Nanobody substitutions against a histidine phosphatase family protein

Target, a histidine phosphatase family protein: MPSASTRVFMVRHGATVLGAEDRFAGATDVPLSEDGRAQARRLAIRLQKEQLVGVYASPLGRAVETARILSEPHGLTLQTRDGLREISHGRWEQLTRREVEERFPAEAAEWEKDPYTFAPSGGESGLTVTARALPVLIDLVRAHVAETILVVSHKATIRLLLSSLLGFDARRYRDNLDLKPASLSVVDFKNPGAARLTLFNDTSHYDQIPNIPQSQLSKTWNSETEGDKESNH

Starting nanobody, numbered sequentially along the chain: QVQLVESGGGLVQPGGSLRLSCAASGFDFDEALMNWYRQVPGQGLEWVTSIFFTGSAIYADSVKGRFTVSRDNPKSTVSLQMNSLKPEDTGVYYCMAEDALARGTDHWGQGTQVTVSS

The predicted pose of the binder on its target:
């Protein structure tokens, strides 16, 4: 018999105050903006009738506040998992892309070539993030057979998790996947080794016509686009 | 036809209390997220509190411990008890409904004036 599936609602935290400044945030504890809180409230309405049995979040405040809003209609106490935190950019934190290129050009070049194996000084590679985040997710899947849970995390961490689960080239996680603030993705697990993405990067709870600024931190997707301002990868 | 009608505003001295009410009709009140916003003179619209259909509520930091929101689903009303009022609480208070079926569409009341002045 196939085992009963586990449903994971994967949510990126809501928009933050630093997102408009287009600076590396990573491990820096940046609070939600009021727009980010409004996004989370709209998602909470969307999910209020789901039969969630657990809510898990990165310990960073922006993820905790998003998860608290989402858990409120369900009467659940959120639990934090250190492995779900955002990629640390080390000494790049709070710098713009331009400032990193001026101050650390060799590191910036390595990161553009291979963000999966490269880490800036004091930071993490995509491989390091995968190594700490994937076991957390797998343990949650094992603990919740035939149940539905909510996981609140970050742009880079979620893209790295999805790349690992679905067999995408993890070196290109920044190129292959986009992820908007407070977006909903749904992954169904037949077992820990068999994941199916049934919904990706959905913002229909707050967004009739997309107008989310594109991050200036990624040259590949920003070269001919003006005015896009997202802070995370 | 959706209607949200606020009442209970007025003039009060600092440290006083007011109770606002919002009567709702024309939508599925029982499943809606009900909100209070305020327009402070010279500032933008500010979120104050939200109350889920379960009765669970969240508050802006500026009002935590002083304001209490409640809902009476049979009567389709939301109330905001405002205690320990300060001059910075002065503004027009709006009831707003986020209907579970009407994504991206909010329903707004006309507002009720609250003035906190010595």
């Amino acid at each position: 018999m196939p085992s009963a599936s586990t449903r994971v609602f994967m949510v990126r935290h809501g928009a933050t105050v630093l997102g408009a400044e287009d600076r590396f945030a990573g491990a820096t504890d940046v609070p939600l903006s009021e727009d980010g809180r409004a996004q989370a409230r709209r998602l909470a309405i969307r999910l209020q009738k789901e039969q969630l049995v657990g809510v898990y979040a990165s310990p960073l405040g922006r993820a905790v506040e998003t998860a608290r809003i989402l858990s409120e209609p369900h009467g659940l106490t959120l639990q934090t998992r250190d492995g779900l935190r955002e990629i640390s950019h080390g000494r790049w934190e709070q710098l713009t892309r331009r400032e990193v290129e001026e101050r650390f050009p060799a590191e910036a070049a390595e990161w553009e070539k291979d963000p999966y194996t490269f880490a800036p000084s004091g930071g993490e590679s995509g491989l390091t993030v995968t190594a700490r985040a994937l076991p957390v997710l797998i343990d949650l899947v094992r603990a919740h057979v035939a149940e539905t849970i909510l996981v609140v995390s970050h742009k880079a961490t979620i893209r790295l998790l999805l790349s690992s689960l679905l067999g995408f080239d993890a070196r290109r996680y920044r190129d292959n996947l986009d992820l908007k603030p407070a977006s909903l993705s749904v992954v169904d697990f037949k077992n820990p080794g068999a994941a199916r993405l049934t919904l990706f990067n959905d913002t229909s709870h707050y967004d009739q016509i997309p107008n989310i600024p594109q991050s200036q931190l990624s040259k590949t997707w920003n070269s001919e686009t003006e005015g896009d301002k997202e802070s995370n990868h | 036809q959706v209607q949200l009608v606020e009442s209970g505003g007025g003039l009060v001295q600092p440290g006083g209390s007011l109770r606002l009410s919002c009567a709702a009709s024309g939508f599925d009140f029982d499943e809606a997220l009900m909100n209070w916003y305020r327009q402070v003179p010279g500032q933008g619209l500010e979120w104050v509190t939200s109350i889920f259909f379960t009765g669970s509520a969240i508050y802006a930091d500026s009002v935590k411990g002083r304001f209490t929101v409640s809902r009476d689903n049979p009567k389709s009303t939301v109330s905001l008890q405002m205690n320990s009022l300060k001059p910075e609480d002065t503004g027009v208070y709006y009831c707003m409904a986020e209907d579970a079926l009407a994504r991206g569409t909010d329903h707004w009341g006309q507002g009720t004036q609250v003035t906190v002045s010595s």

The site comprised helical target residues, including Arg41, Arg42, Ile45, Gln48, Glu72 and Pro73, with loops at Lys49 and around Ser204. The nanobody approached with its three binding loops (CDRs) and framework residues Tyr37 and Trp47. All structures and binding outcomes here were computed, and none was measured. Each variant was built on the best design so far, the incumbent; substitutions always refer to the binder.

1. The predicted binding call for F53W with T54N was a large gain. In CDR2, Trp53 kept phenylalanine's contact with target Gln48, reached Lys49 and hydrogen-bonded to the Pro73 backbone. Threonine had only grazed Pro73, whereas Asn54 bonded to the target backbone at Glu72 and Pro73. Either substitution could have helped, and both were carried forward.

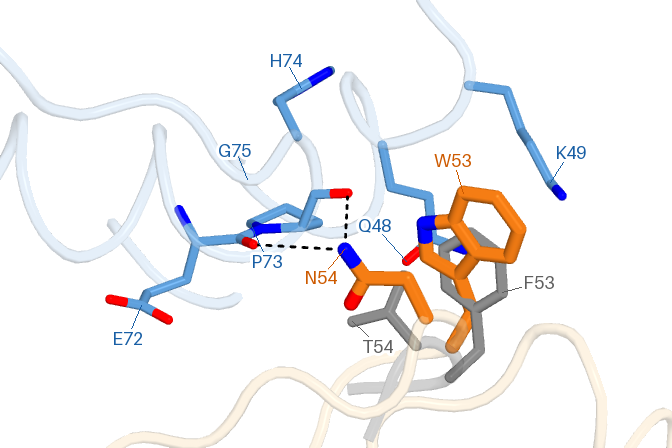
F53W and T54N near target Gln48, Lys49, Glu72 and Pro73, with old side chains gray, new ones orange and target residues blue. In every panel, a dashed line is a polar contact in that particular model; the text counts only contacts that most of the models share.

2. The F52K, N54L and A57N variant was predicted to perform far worse than the incumbent. It could not be placed reliably. Binder Phe52 had rested against target Ala44, Glu72 and Pro73, while Ala57 skimmed Glu72. Charging that largely nonpolar contact, or removing Asn54's hydrogen-bonding amide, may have been costly.

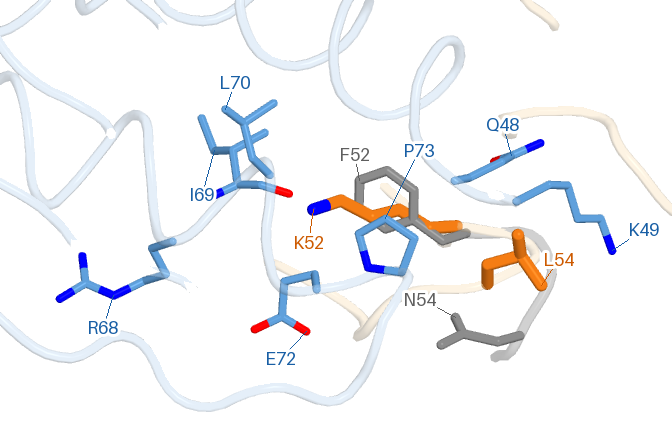
F52K and N54L overlaid on the earlier pose, near target Glu72 and Pro73.

3. For the binder carrying I58L, D99Q and D106E, predicted association was favored over the incumbent. Leu58 retained target Arg41 and Glu72 and added Ile69, plausibly a better hydrophobic fit. In CDR3, Gln99 brushed Ile45, where aspartate had lacked steady contact, and Glu106 preserved the salt bridge to Arg42. All three were kept.

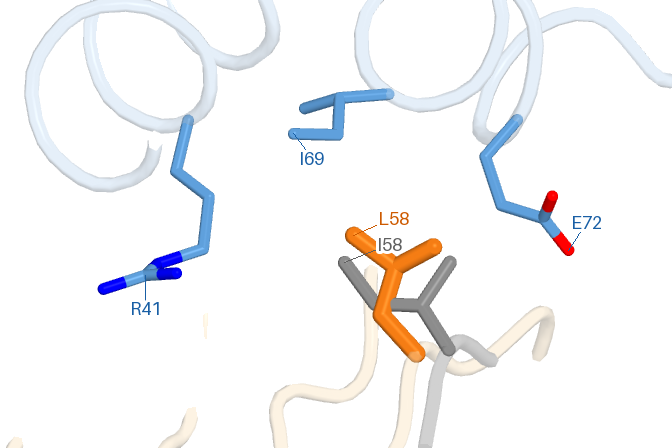
I58L beside target Arg41, Ile69 and Glu72.

4. W53M with G104N reduced predicted binding. Met53 still met target Gln48 and Lys49, and Asn104 hydrogen-bonded to Arg42 and the Tyr206 backbone, where glycine had hardly made contact. However, binder Glu31 and Ser56 lost their bonds to Gln48 and Glu72, respectively, perhaps outweighing those additions.

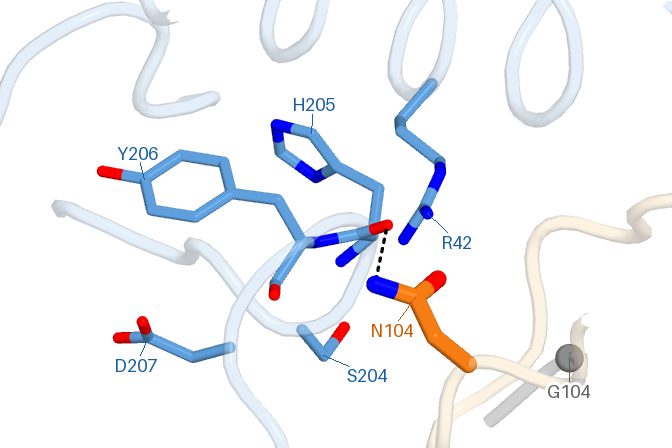
G104N beside target Arg42 and Tyr206.

5. For Q99R, the predicted outcome was essentially no change in affinity. Arginine, like glutamine, only grazed target Ile45, suggesting a peripheral position. Binder Leu58 lost its contact with Arg41, and the incumbent stayed.

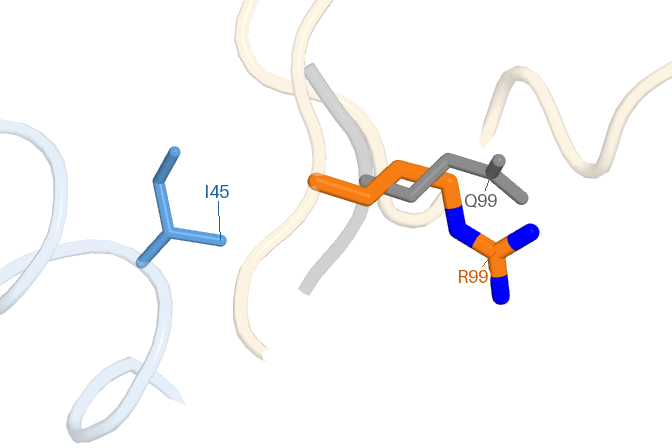
Q99R near target Ile45.

6. The computed call for W53Q with L58W was a loss. Gln53 only brushed target Gln48 and Lys49. Trp58 kept Arg41 and Glu72 but missed Ile69, and binder Trp47 left Arg41. The bulkier residue at 58 may have fitted poorly, despite a new salt bridge from binder Glu98 to Arg41.

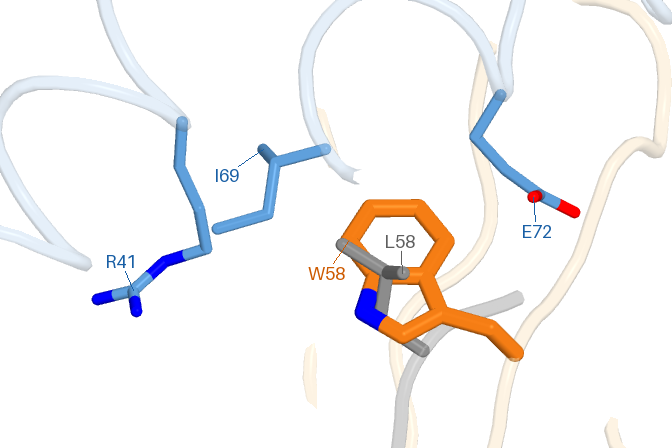
L58W beside target Arg41, Ile69 and Glu72.

7. The S50D, F52M and A102L variant performed far worse than the incumbent in prediction. No dependable complex emerged. Binder Ser50 and Ala102 had touched target Arg41 and the Ser204 loop only lightly, making the loss of Phe52's flat ring a plausible, though unisolated, cause.

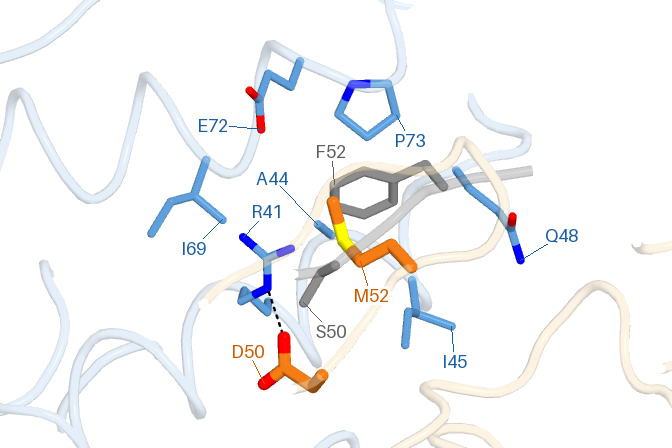
F52M and S50D near target Arg41, Ala44, Glu72 and Pro73.

8. With N54Q and E98F, modelled association was strongly disfavored relative to the incumbent. The binder's position became uncertain. Phenylalanine could not reproduce Glu98's salt bridge to target Arg42, and the longer glutamine may have misplaced the amide that had bonded to Pro73.

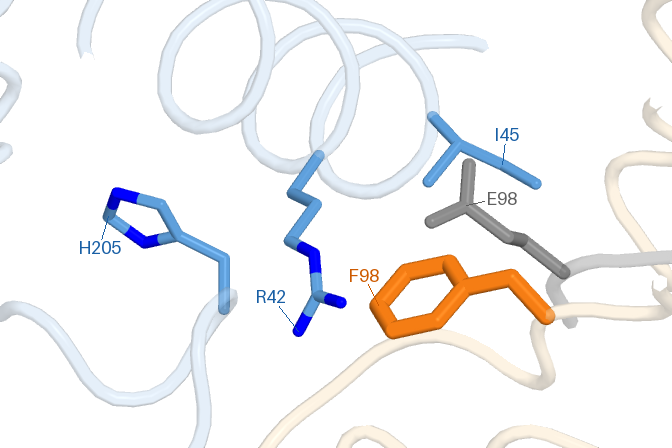
E98F near target Arg42, Ile45 and His205.

9. Together, L33Y, F52L and R103H sharply reduced predicted binding. The model gave no trustworthy arrangement. Binder Leu33 had lain against target Ile45, and Arg103 had skimmed Ser204. Tyrosine may have crowded Ile45, or leucine, though hydrophobic, may have covered Ala44 and Pro73 less well than Phe52.

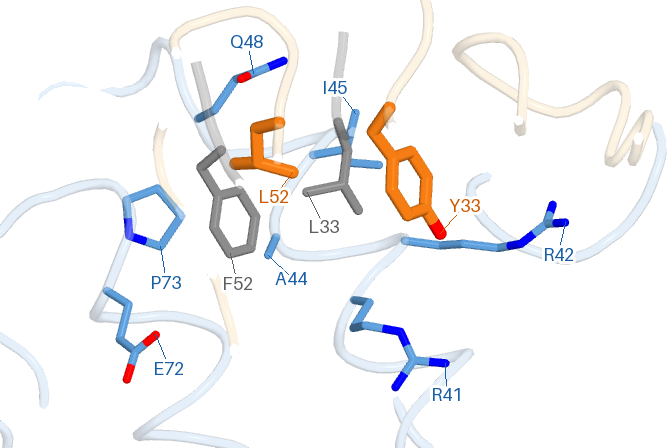
F52L and L33Y near target Ala44, Ile45 and Pro73.

10. For Q99E with A102V, the expected outcome was little change in affinity. Glu99 still just brushed target Ile45, so either charge seemed tolerable there. Val102 replaced alanine's glancing loop contacts with a backbone-to-backbone hydrogen bond to His205, but the pair was not kept.

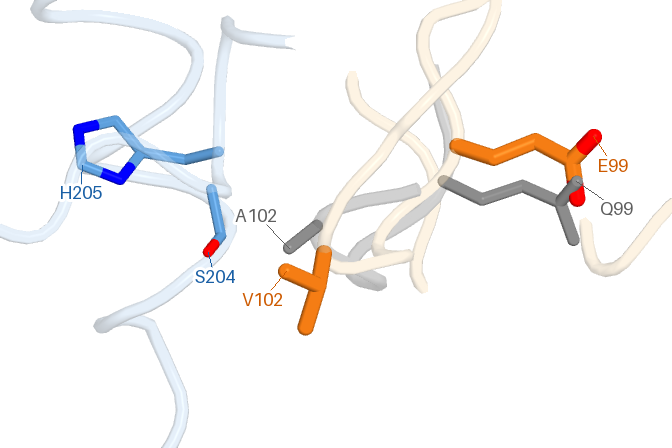
A102V and Q99E, with target Ser204 and His205.

11. The predicted call for E31K with A100L was a large loss. In CDR1, Glu31 had formed a salt bridge with target Lys49 and a backbone hydrogen bond to Gln48; Lys31 held no lasting contact, probably reflecting repulsion from Lys49. Leu100 extended alanine's Ile45 contact to Arg46 and His205 without rescuing the variant.

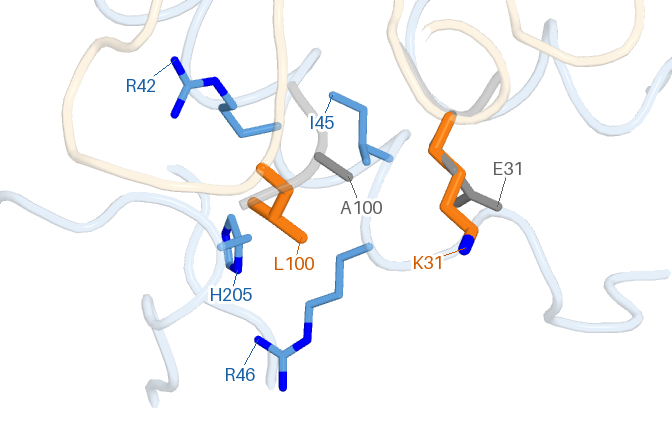
A100L and E31K, with the old binder overlaid on the new pose, and target Ile45, Arg46 and His205.

12. The L58E and E106R variant was predicted to perform worse than the incumbent. Glu58 traded leucine's contacts for a salt bridge to target Arg68, but sat near the equally negative Glu72. Arg106 put a positive charge beside Arg42, replacing a salt bridge. Either repulsion could have contributed.

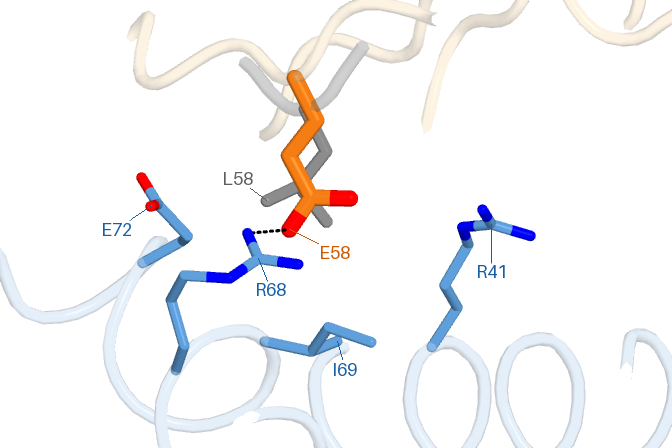
L58E among target Arg41, Arg68, Ile69 and Glu72.

13. For the binder carrying L33I and L58V, predicted association was about on par with the incumbent. Ile33 kept target Ile45 and added Arg41, while Val58 kept Glu72 but exchanged Arg41 and Ile69 for Arg68. Binder Asn35 and Tyr37 gained hydrogen bonds as Trp47 and Phe52 shed contacts. These shifts apparently balanced, and the incumbent remained.

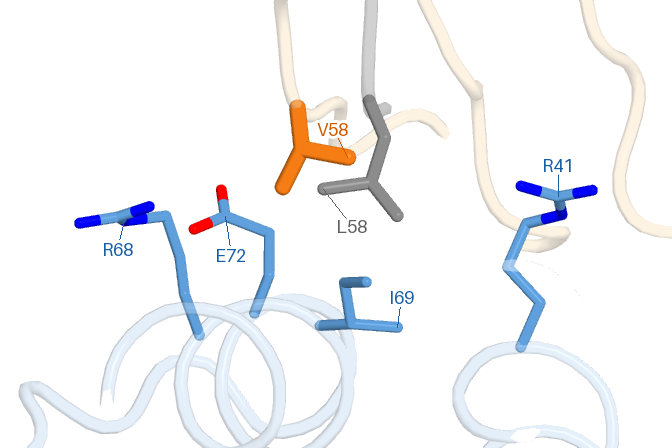
L58V among target Arg41, Arg68, Ile69 and Glu72.

14. F52K with E98Q greatly reduced computed binding. No credible placement was found. The pair removed both the ring against target Ala44 and Pro73 and the negative charge facing Arg42, so their separate costs could not be judged.

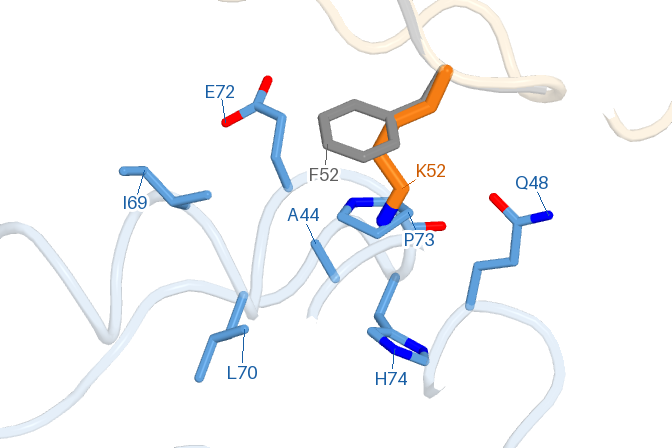
F52K overlaid on the earlier pose, near target Ala44, Glu72 and Pro73.

15. For A102P with G104P, the predicted outcome was a gain of affinity. Pro102 gave up alanine's light contacts, but Pro104 nestled against target His205, Tyr206 and Gln208, where glycine had merely skimmed Arg42. Binder Ala100 also reached His205, and Leu101 reached Arg46. Proline restricts the backbone and may have held CDR3 in a suitable shape. Both were carried forward.

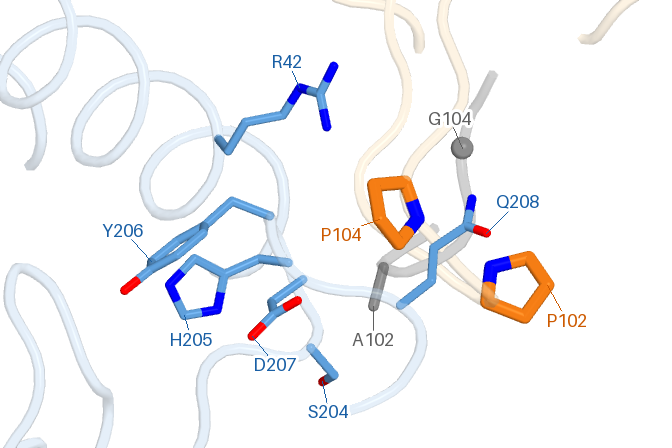
G104P and A102P beside target His205, Tyr206 and Gln208.

16. The predicted call for W53G was a gain. Tryptophan had leaned on target Gln48 and Lys49, whereas glycine scarcely reached Gln48; neighboring binder Phe52 gained Ile45. The contacts did not fully explain this, although glycine's flexibility may have let CDR2 settle. The substitution was kept, showing that a large side chain was unnecessary here.

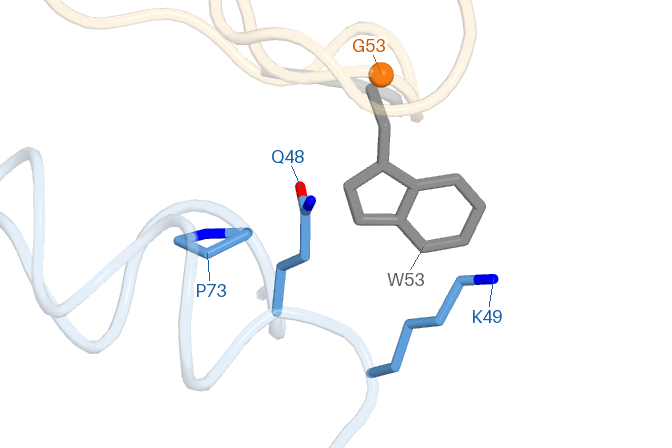
W53G near target Gln48, Lys49 and Pro73.

17. The N54Y and E106W variant was predicted to perform far worse than the incumbent. Tyr54 lost the hydrogen bond to target Pro73 and only brushed Lys49. Trp106 lay against Arg42 and Gln208 without a salt bridge, and binder Pro104 lost its hold on Gln208. Aromatic bulk apparently could not replace these specific interactions.

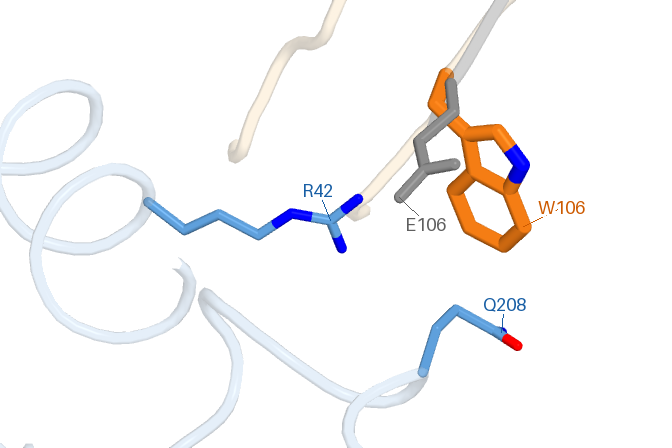
E106W beside target Arg42 and Gln208.

The best design overall was variant 16, carrying F53G, T54N, I58L, D99Q, A102P, G104P and D106E relative to the start. It had a confidently modelled interface and far better predicted binding.

Final nanobody: QVQLVESGGGLVQPGGSLRLSCAASGFDFDEALMNWYRQVPGQGLEWVTSIFGNGSALYADSVKGRFTVSRDNPKSTVSLQMNSLKPEDTGVYYCMAEQALPRPTEHWGQGTQVTVSS

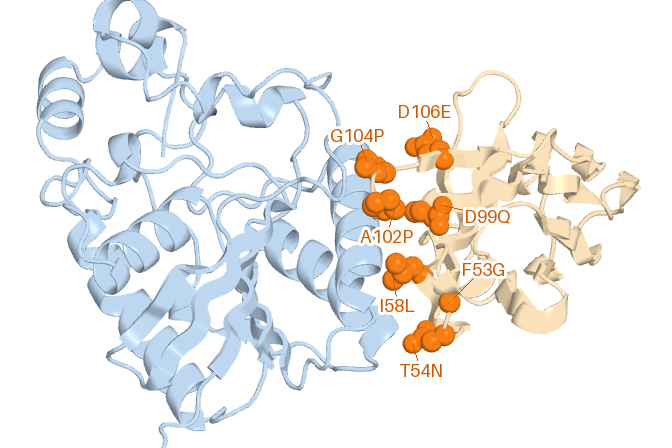
The final complex, with the target pale blue, the binder pale orange and side chains differing from the start as orange spheres.

Against this target, the predictions favored acidic binder residues facing basic ones: Glu31 at Lys49, and Glu98 and Glu106 at Arg42. In CDR2 they favored aromatic Phe52 over target Ala44, Ile45 and Pro73, Asn54 bonded to the Pro73 backbone, glycine at 53, and a medium aliphatic residue at 58, near Ile69 and Glu72. Binder Leu33 and Ala100 covered Ile45, Trp47 met Arg41, and the paired CDR3 prolines accompanied a closer fit to the loop from His205 to Gln208. Position 99 tolerated either charge.

The predictions disfavored variants that replaced Phe52 or Asn54, removed the acidic partners of Arg42 or Lys49, or put tryptophan or glutamate at 58. Because those substitutions always came with others, their individual costs remained inferences.